# Fitting an antibody to a bacterial immunity protein

The surface covered in this design run was a patchwork: the end of a helix, a few short stretches of strand, and loops rich in glycine, proline and serine. It belonged to a bacterial Immunity protein 35 domain-containing protein, possibly just one domain of it. The binder was an antibody Fv, with a heavy chain (VH) and a light chain (VL).

Target sequence: MITIETAKSIVDKLIPNGFHITSIKEGNLYWYFGVKSDDGLPLPGISPIVIDKKTGNSTGIPSAPYYVRNEDPLPIELDYENAITIM

Starting design: VH: EVQLVESGGGVVQPGGSLRLSCVASGFTFSDSDMNWVRQAPGKGLEWVAFVTGGGGTQYYAESVRGRFTISRDDSKNTVFLQMDSLRPEDTAIYYCAKADDRYSYFTGRFQFAHWGQGTLVTVSS VL: QSALTQPASVSGSPGQSITISCTGTSSVDIDLFPVSWYRQHPGEAPKAIIFDNSNRASGISNRFSGSKFGNTASLTISGLQAEDEADYYCAAGSNIVTALFGGGTKVTVL

The two are predicted to dock like this:
Amino acid sequence: MITIETAKSIVDKLIPNGFHITSIKEGNLYWYFGVKSDDGLPLPGISPIVIDKKTGNSTGIPSAPYYVRNEDPLPIELDYENAITIM
Amino acid sequence: EVQLVESGGGVVQPGGSLRLSCVASGFTFSDSDMNWVRQAPGKGLEWVAFVTGGGGTQYYAESVRGRFTISRDDSKNTVFLQMDSLRPEDTAIYYCAKADDRYSYFTGRFQFAHWGQGTLVTVSS
Amino acid sequence: QSALTQPASVSGSPGQSITISCTGTSSVDIDLFPVSWYRQHPGEAPKAIIFDNSNRASGISNRFSGSKFGNTASLTISGLQAEDEADYYCAAGSNIVTALFGGGTKVTVL
């Protein structure tokens, strides 16, 4: 399992200059990072940046909700719903 | 069914301007990022710009920054590319593209499931 | 402008397997971004074949498979057929708000 510090360093590489991490949630399988631009505006199409706790791979929650897709919720959508705020 | 139809291509002299349009259907347009991707004759694909859903924030490739402006009109399901100060190297087919709904998350927003047929822009003397 | 690195061409005989590589640049690490793959037949718009490193787009044959190790993604076409002759491009985010395509690979079926 990668640590929160390793996950933060991964996210810092993903975001460009002028953006920063604003929140962190911990799910069972993933870390979830909220990100905003330095002027405080959220990124459009806001879903968290998601880091797999086992692999460190980046993934994400679909921007289209499962009911728009006519599907059952994906495991990651349920994991996020139950995630615990760390900061 | 997602459909994307580009228009507005043509022949223009260097230094000229042209405005491309892409009319979209088959999805909730206002929630979706919209992209322009171009391809010079005999060359590869080059991402040009996108405009976000839900606020219309714009991002550009360095090659076009300051000369091109992407915009959207959600009431008409249309994305635009205003191209100013055109150069011969801007000659290309310009495609409108939209990411897949399942794979359109933050780090994966550039996974283009839907493409128009393209519109040809020729910049020559 | 920079591009992700792909071989200019790859060829194979009908029924064989071929692999196309896609490698990040010194400034773009595709280990962190999901890679997608596109096929383009002459005179046509690109068509998506792989999303999220390995997930086939709807309607794409299981002869197409994708993988990624570190900074290199791979597209493998097994059971090569004449209609596989096309140009193939990889793509990934260069960060969360900009994107980069590979230079493209021409696949020839001998």

Residues are numbered sequentially along each chain, not by an antibody convention. Binder residues carry a VH or VL label, and unlabelled residues belong to the target. Every structure and every effect on binding described here was computed, not measured.

The helix supplied Ile10, Lys13 and Leu14, followed by a loop containing Pro16. Another loop ran from Leu43 to Ser47, and a strand from Gly56 to Thr59 led into a loop reaching Ser63. The model could not place the starting design on the target with confidence. Each trial mutated the parent, meaning the best design so far, and was judged against it.

## The light-chain loops and CDR-H2

Trial 1 introduced VL L32S in CDR-L1, and the predicted verdict for binding was a large improvement. With leucine, there had been no dependable complex to inspect. The serine hydrogen-bonded to the backbone of Gly56, while its own backbone paired with that of Ser58. A small hydroxyl side chain probably let the loop approach the strand closely and satisfy its exposed polar groups. This variant became the parent.

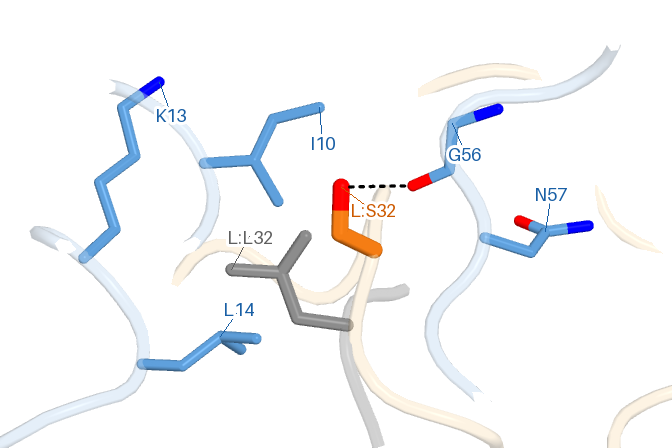
VL L32S near Leu14, Gly56 and Asn57, with the old side chain in gray, the new one in orange and target residues in blue. Dashes in these pictures mark polar contacts in a single prediction; the text counts only contacts that most of the models share.

In trial 2, the VH T52R variant seemed, by prediction, to bind far less strongly than the parent. The threonine in CDR-H2 had only grazed Pro44, and with arginine the model no longer settled on a binding position. A long, charged side chain may have been hard to accommodate beside this uncharged target loop. The threonine stayed.

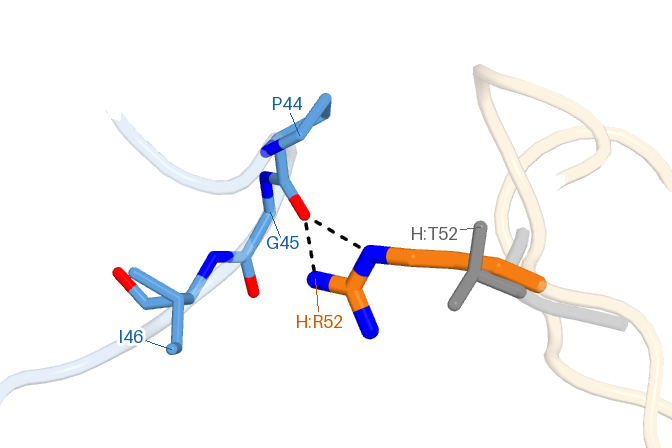
VH T52R beside Pro44, Gly45 and Ile46.

Trial 3 combined VL P34H in CDR-L1 with VL N95Y in CDR-L3, and the modelled interaction was greatly weakened. VL Pro34 had rested against Ser58, and VL Asn95 against Pro16, but the double mutant could not be placed reliably. Both mutations put larger aromatic rings into existing contacts, so crowding was plausible, though neither could be blamed individually. The pair was discarded.

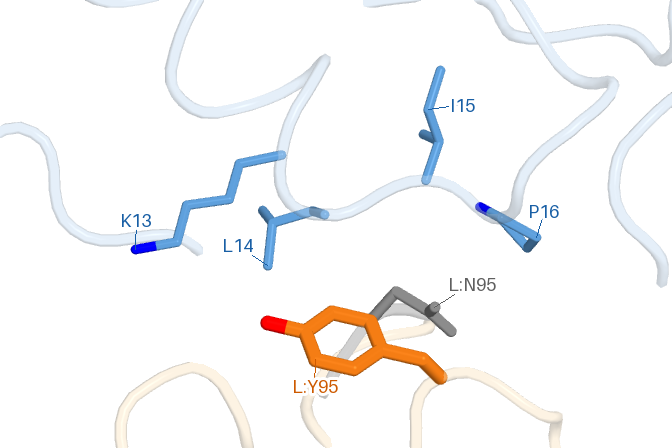
VL N95Y near Lys13, Leu14, Ile15 and Pro16.

## CDR-H3 and CDR-L3

For VH Y105F, in trial 4, the model expected binding to fall sharply. This CDR-H3 tyrosine had lain against Thr59 and Gly60, a suitable spot for a flat ring because glycine leaves the backbone exposed. Phenylalanine kept the ring and lacked only the hydroxyl, yet the binder's position became uncertain. The tyrosine had shown no hydrogen bond to the target, so its contacts did not explain the loss. The parent was unchanged.

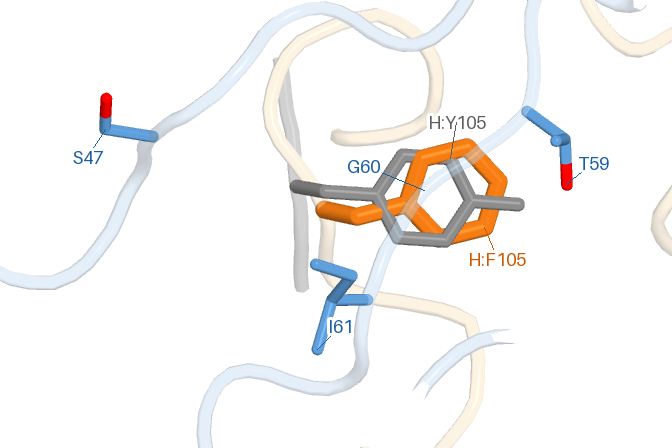
VH Y105F with Ser47, Thr59, Gly60 and Ile61.

Trial 5 tested VL T98E in CDR-L3, and the computed outcome was a loss of binding. Neither threonine nor glutamate made a lasting contact with the target. Elsewhere, VH Phe106 lost its contact with Val35. The new charge may have acted indirectly by shifting the loops, but the contacts offered no clear cause. The mutation was dropped.

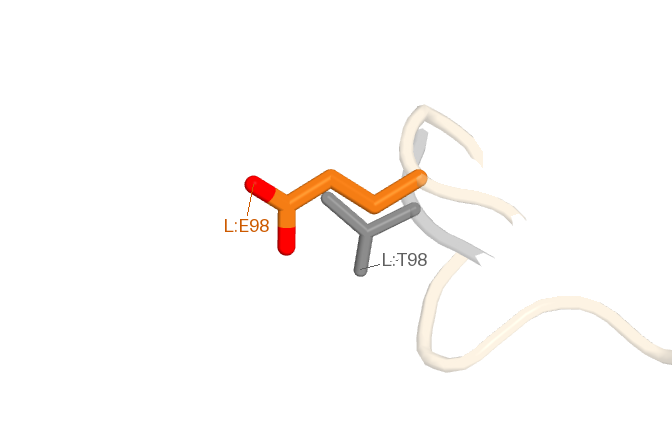
VL T98E, with no target residue close enough to be drawn.

In trial 6, the VH T107S variant's predicted grip was much looser than before. The CDR-H3 threonine had both hydrogen-bonded to Ser58 and nestled against it. Serine retained a hydroxyl but gave no trustworthy complex. Threonine's extra methyl group may have supplied packing and helped hold the hydroxyl in place, and the parent kept it.

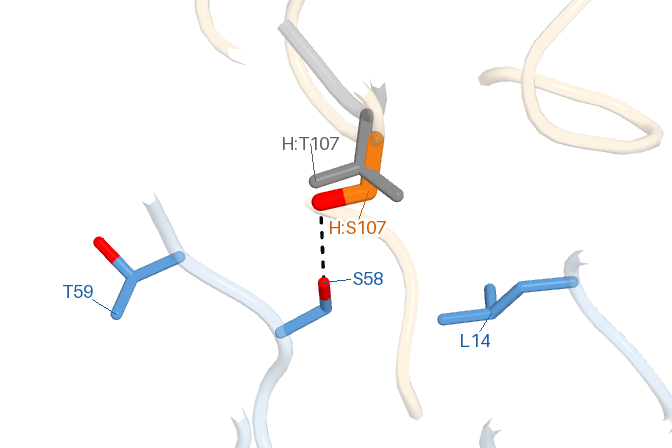
VH T107S near Leu14, Ser58 and Thr59.

Trial 7 introduced VH Y105L, and the predicted verdict was a severe impairment. The tyrosine's contact with Thr59 and Gly60 gave way to a complex the model could not pin down. Together with the phenylalanine result, this suggested that a hydrophobic side chain alone was not enough here. The tyrosine remained.

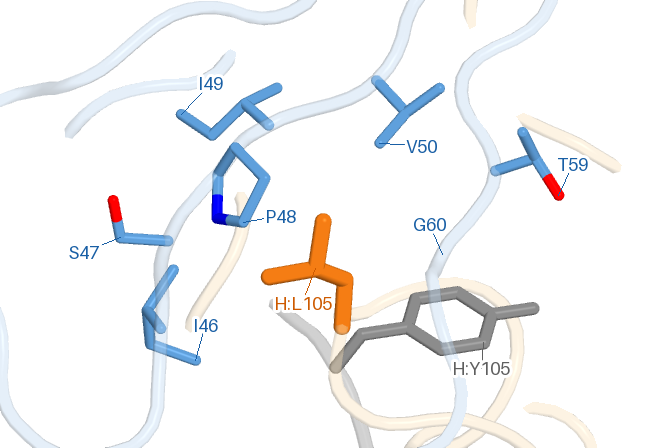
VH Y105L among Ser47, Ile49, Thr59 and Gly60.

In trial 8, the VH F106N variant appeared in the model to bind far more strongly than the parent. The phenylalanine had pressed against Val35, Ser47 and Ile49, whereas asparagine hydrogen-bonded to the backbone of Ser47. VL Asn95 also gained contact with Leu14, while VL Pro34 eased away from Ser58. Despite its hydrophobic neighbours, this site seemed better served by a smaller, polar partner for the target's backbone. The mutation was carried forward.

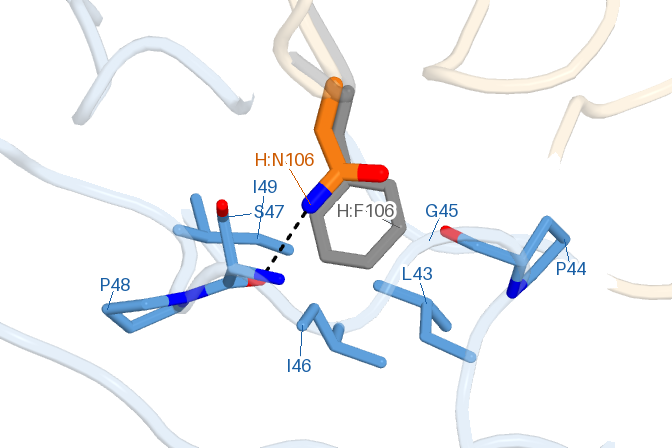
VH F106N beside Ile46, Ser47, Pro48 and Ile49.

## The center of CDR-H3 and CDR-L1

Trial 9 paired VH Y105Q with VL P34N, and the computed interaction was much weaker. The tyrosine had covered Thr59, Gly60 and Ile61. Glutamine instead hydrogen-bonded to Ser47 and lay against Pro62 and Ser63. VL Pro34 had only brushed Ser58, and its replacement hydrogen-bonded to that residue's backbone.

The changes spread further. VH Thr57 gained contact with Pro44, and VH Asn106 switched its hydrogen bond from the backbone of Ser47 to that of Pro48. VH Ser104 lost its backbone pairing with Ser63, and VH Thr107 lost its hydrogen bond to Ser58. The new bonds apparently did not make up for a displaced CDR-H3, although the two mutations' effects could not be separated. Neither was kept.

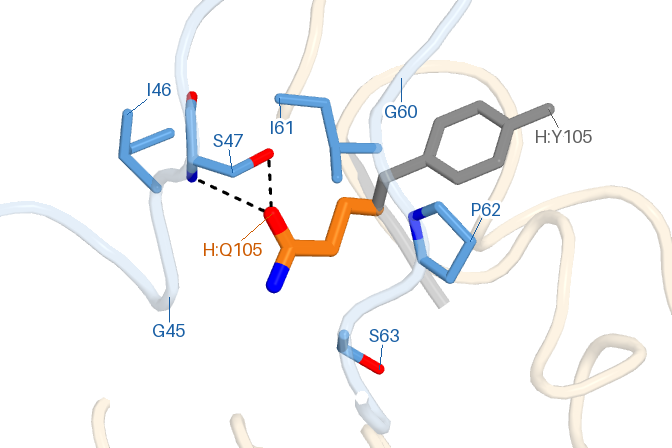
VH Y105Q near Ser47, Gly60, Ile61, Pro62 and Ser63.

For VH N106S together with VL D31S, in trial 10, the model expected binding to rise. VH Ser106 preserved the hydrogen bond to the backbone of Ser47, and added bonding to the Ser47 side chain and through its own backbone. VL position 31, in CDR-L1, only skimmed Asn57 as either aspartate or serine. The richer bonding around Ser47 was a plausible source of the gain, but neither mutation was tested alone, and removing the aspartate's charge could also have mattered. Both entered the parent.

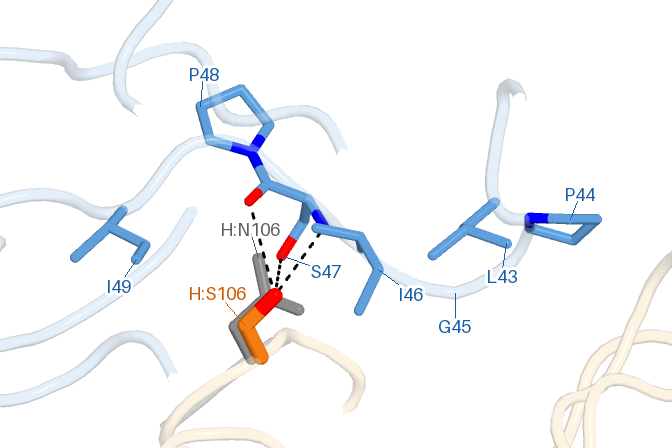
VH N106S beside Gly45, Ile46, Ser47 and Pro48.

## The helix, the strand and the Pro44 loop

Trial 11 tested VL S32V, and the predicted outcome was a large loss of binding. Valine kept the backbone pairing with Ser58 and packed against Ile10, Leu14 and Ser58, but it had no hydroxyl to offer the backbone of Gly56. The added hydrophobic contact evidently did not compensate for that missing bond. The serine stayed.

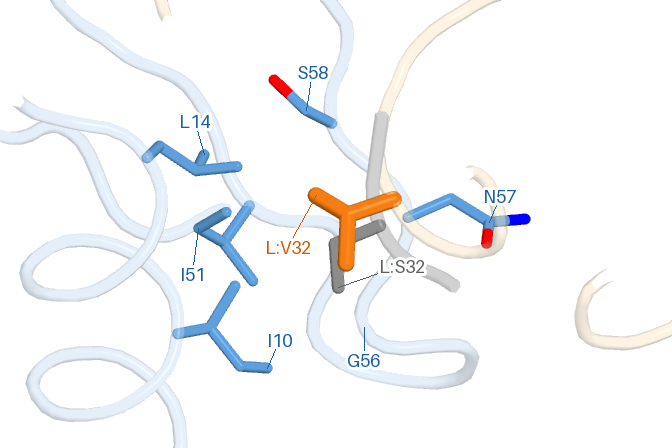
VL S32V with Ile10, Leu14, Gly56 and Ser58.

In trial 12, which combined VH G54Y in CDR-H2 with VL S32V, the modelled grip was far looser than before. The glycine had been in slight contact with Pro44, while the tyrosine found no consistent partner. The valine again met Ile10, Leu14 and Ser58, this time without the hydrogen bonds to either Gly56 or Ser58. VH Ser104 also lost its hydrogen bonds to Ser63. Since the valine had fared badly alone, the tyrosine's own effect was unclear. The parent stood.

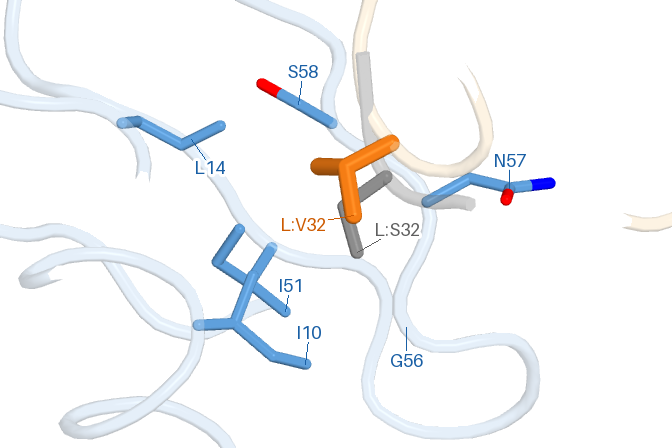
VL S32V, from the variant also carrying VH G54Y, near Ile10, Leu14, Gly56 and Ser58.

Trial 13 introduced VH T57Y in CDR-H2 along with VL S32V, and the predicted verdict was a major impairment. The threonine had lightly touched Leu43 and Pro44, but the tyrosine held no stable contact. The valine lay against Ile10, Lys13 and Leu14, without serine's hydrogen bonds to the strand. VH Thr107 gained contact with Leu14 and VL Ile96 with Leu43, while VH Arg109 lost its hydrogen bond to the backbone of Gly45. Packing again seemed a poor substitute for polar contacts, though the tyrosine's share of the loss was unknown. Both mutations were set aside.

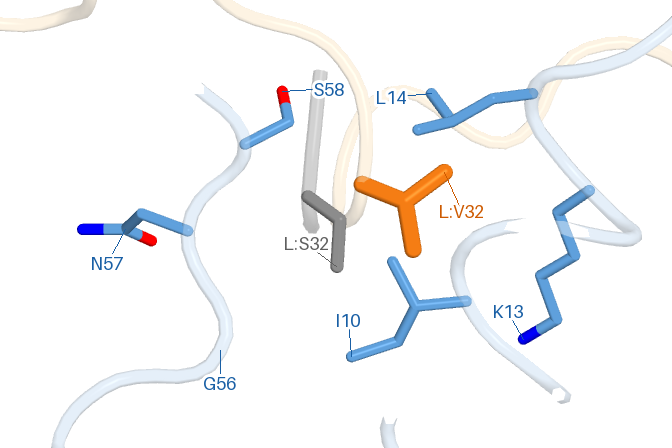
VL S32V, from the variant also carrying VH T57Y, near Ile10, Lys13, Leu14 and Ser58.

In trial 14, the VL N95D variant was predicted to bind about as strongly as the parent. Asparagine had contacted Leu14 and Pro16, and the similarly shaped aspartate retained only Pro16. Elsewhere, VH Arg102 formed a salt bridge with Glu71. These changes may have balanced out, or each may have mattered little. The parent kept its asparagine.

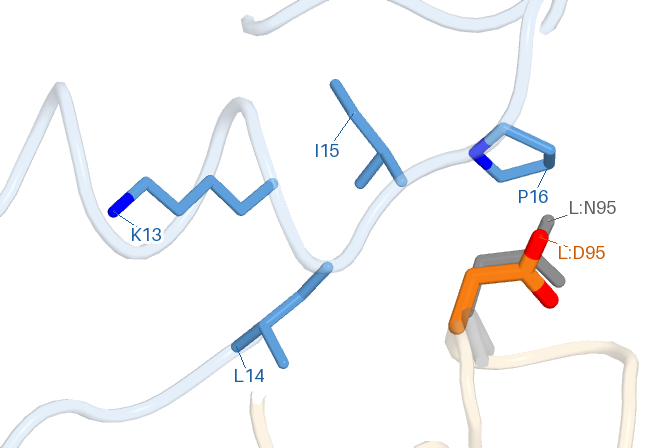
VL N95D beside Lys13, Leu14, Ile15 and Pro16.

In trial 15, with VL S32M, the modelled interaction was substantially weakened. Methionine leaned on Ile10, Leu14 and Gly56, but the hydrogen bonds to Gly56 and Ser58 disappeared. VH Thr52 lost contact with Gly45 and VH Ser104 lost its bonds to Ser63, while VH Asp101 gained contact with Ala64 and VL Ile96 with Pro16. Like leucine and valine, methionine could not donate a side-chain hydrogen bond, and its length may have nudged the whole binder. It was not adopted.

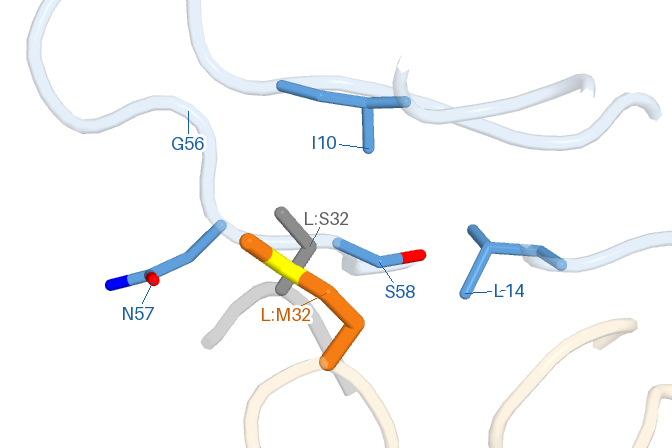
VL S32M with Ile10, Leu14, Gly56 and Ser58.

## The assembled interface

The best design overall came from trial 10. It differed from the start by VL D31S, VL L32S and VH F106S, the last reached by way of asparagine. Its predicted binding was far better than the starting design's, and the model was confident in its interface.

Final design: VH: EVQLVESGGGVVQPGGSLRLSCVASGFTFSDSDMNWVRQAPGKGLEWVAFVTGGGGTQYYAESVRGRFTISRDDSKNTVFLQMDSLRPEDTAIYYCAKADDRYSYSTGRFQFAHWGQGTLVTVSS VL: QSALTQPASVSGSPGQSITISCTGTSSVDISSFPVSWYRQHPGEAPKAIIFDNSNRASGISNRFSGSKFGNTASLTISGLQAEDEADYYCAAGSNIVTALFGGGTKVTVL

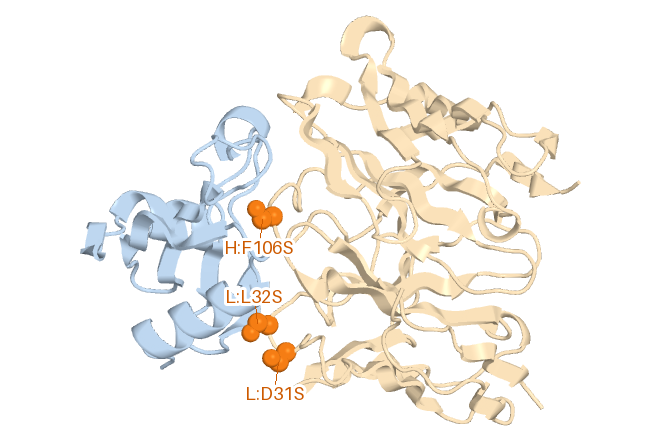
The whole final complex, with the target in pale blue, the binder in pale orange and the side chains that differ from the start as orange spheres.

## What the target wanted

The predictions favored small polar side chains facing the target's exposed backbone. Serine at VL 32 engaged Gly56 and Ser58, and serine at VH 106 engaged Ser47, with asparagine also preferred there over phenylalanine. Beside VH 106, the model favored tyrosine at VH 105, over Thr59 and Gly60, and threonine at VH 107, against Ser58. Even conservative replacements of those two were costly.

Other modelled contacts were never tested by mutation. VH Ser104 hydrogen-bonded to Ser63, VH Arg109 reached the backbone of Gly45, and VL Asp29 formed a salt bridge with Lys13. Hydrophobic packing came from VL Phe33 on Leu14, VL Val97 on Pro16, and VL Ile96 on Leu14, Ile46 and Ile49, with VL Ile96 also pairing backbones with Leu14. At VL 95, next to Pro16, asparagine and aspartate were about equally acceptable.

The predictions argued against hydrophobic side chains at VL 32, arginine at VH 52 and glutamate at VL 98. Replacements of VL Pro34, and tyrosines at VH 54, VH 57 or VL 95, appeared only in unfavorable pairs, so the evidence against them was weaker. Above all, the model favored preserving the hydrogen bonds to Ser47, Gly56 and Ser58 over trading them for more hydrophobic contact.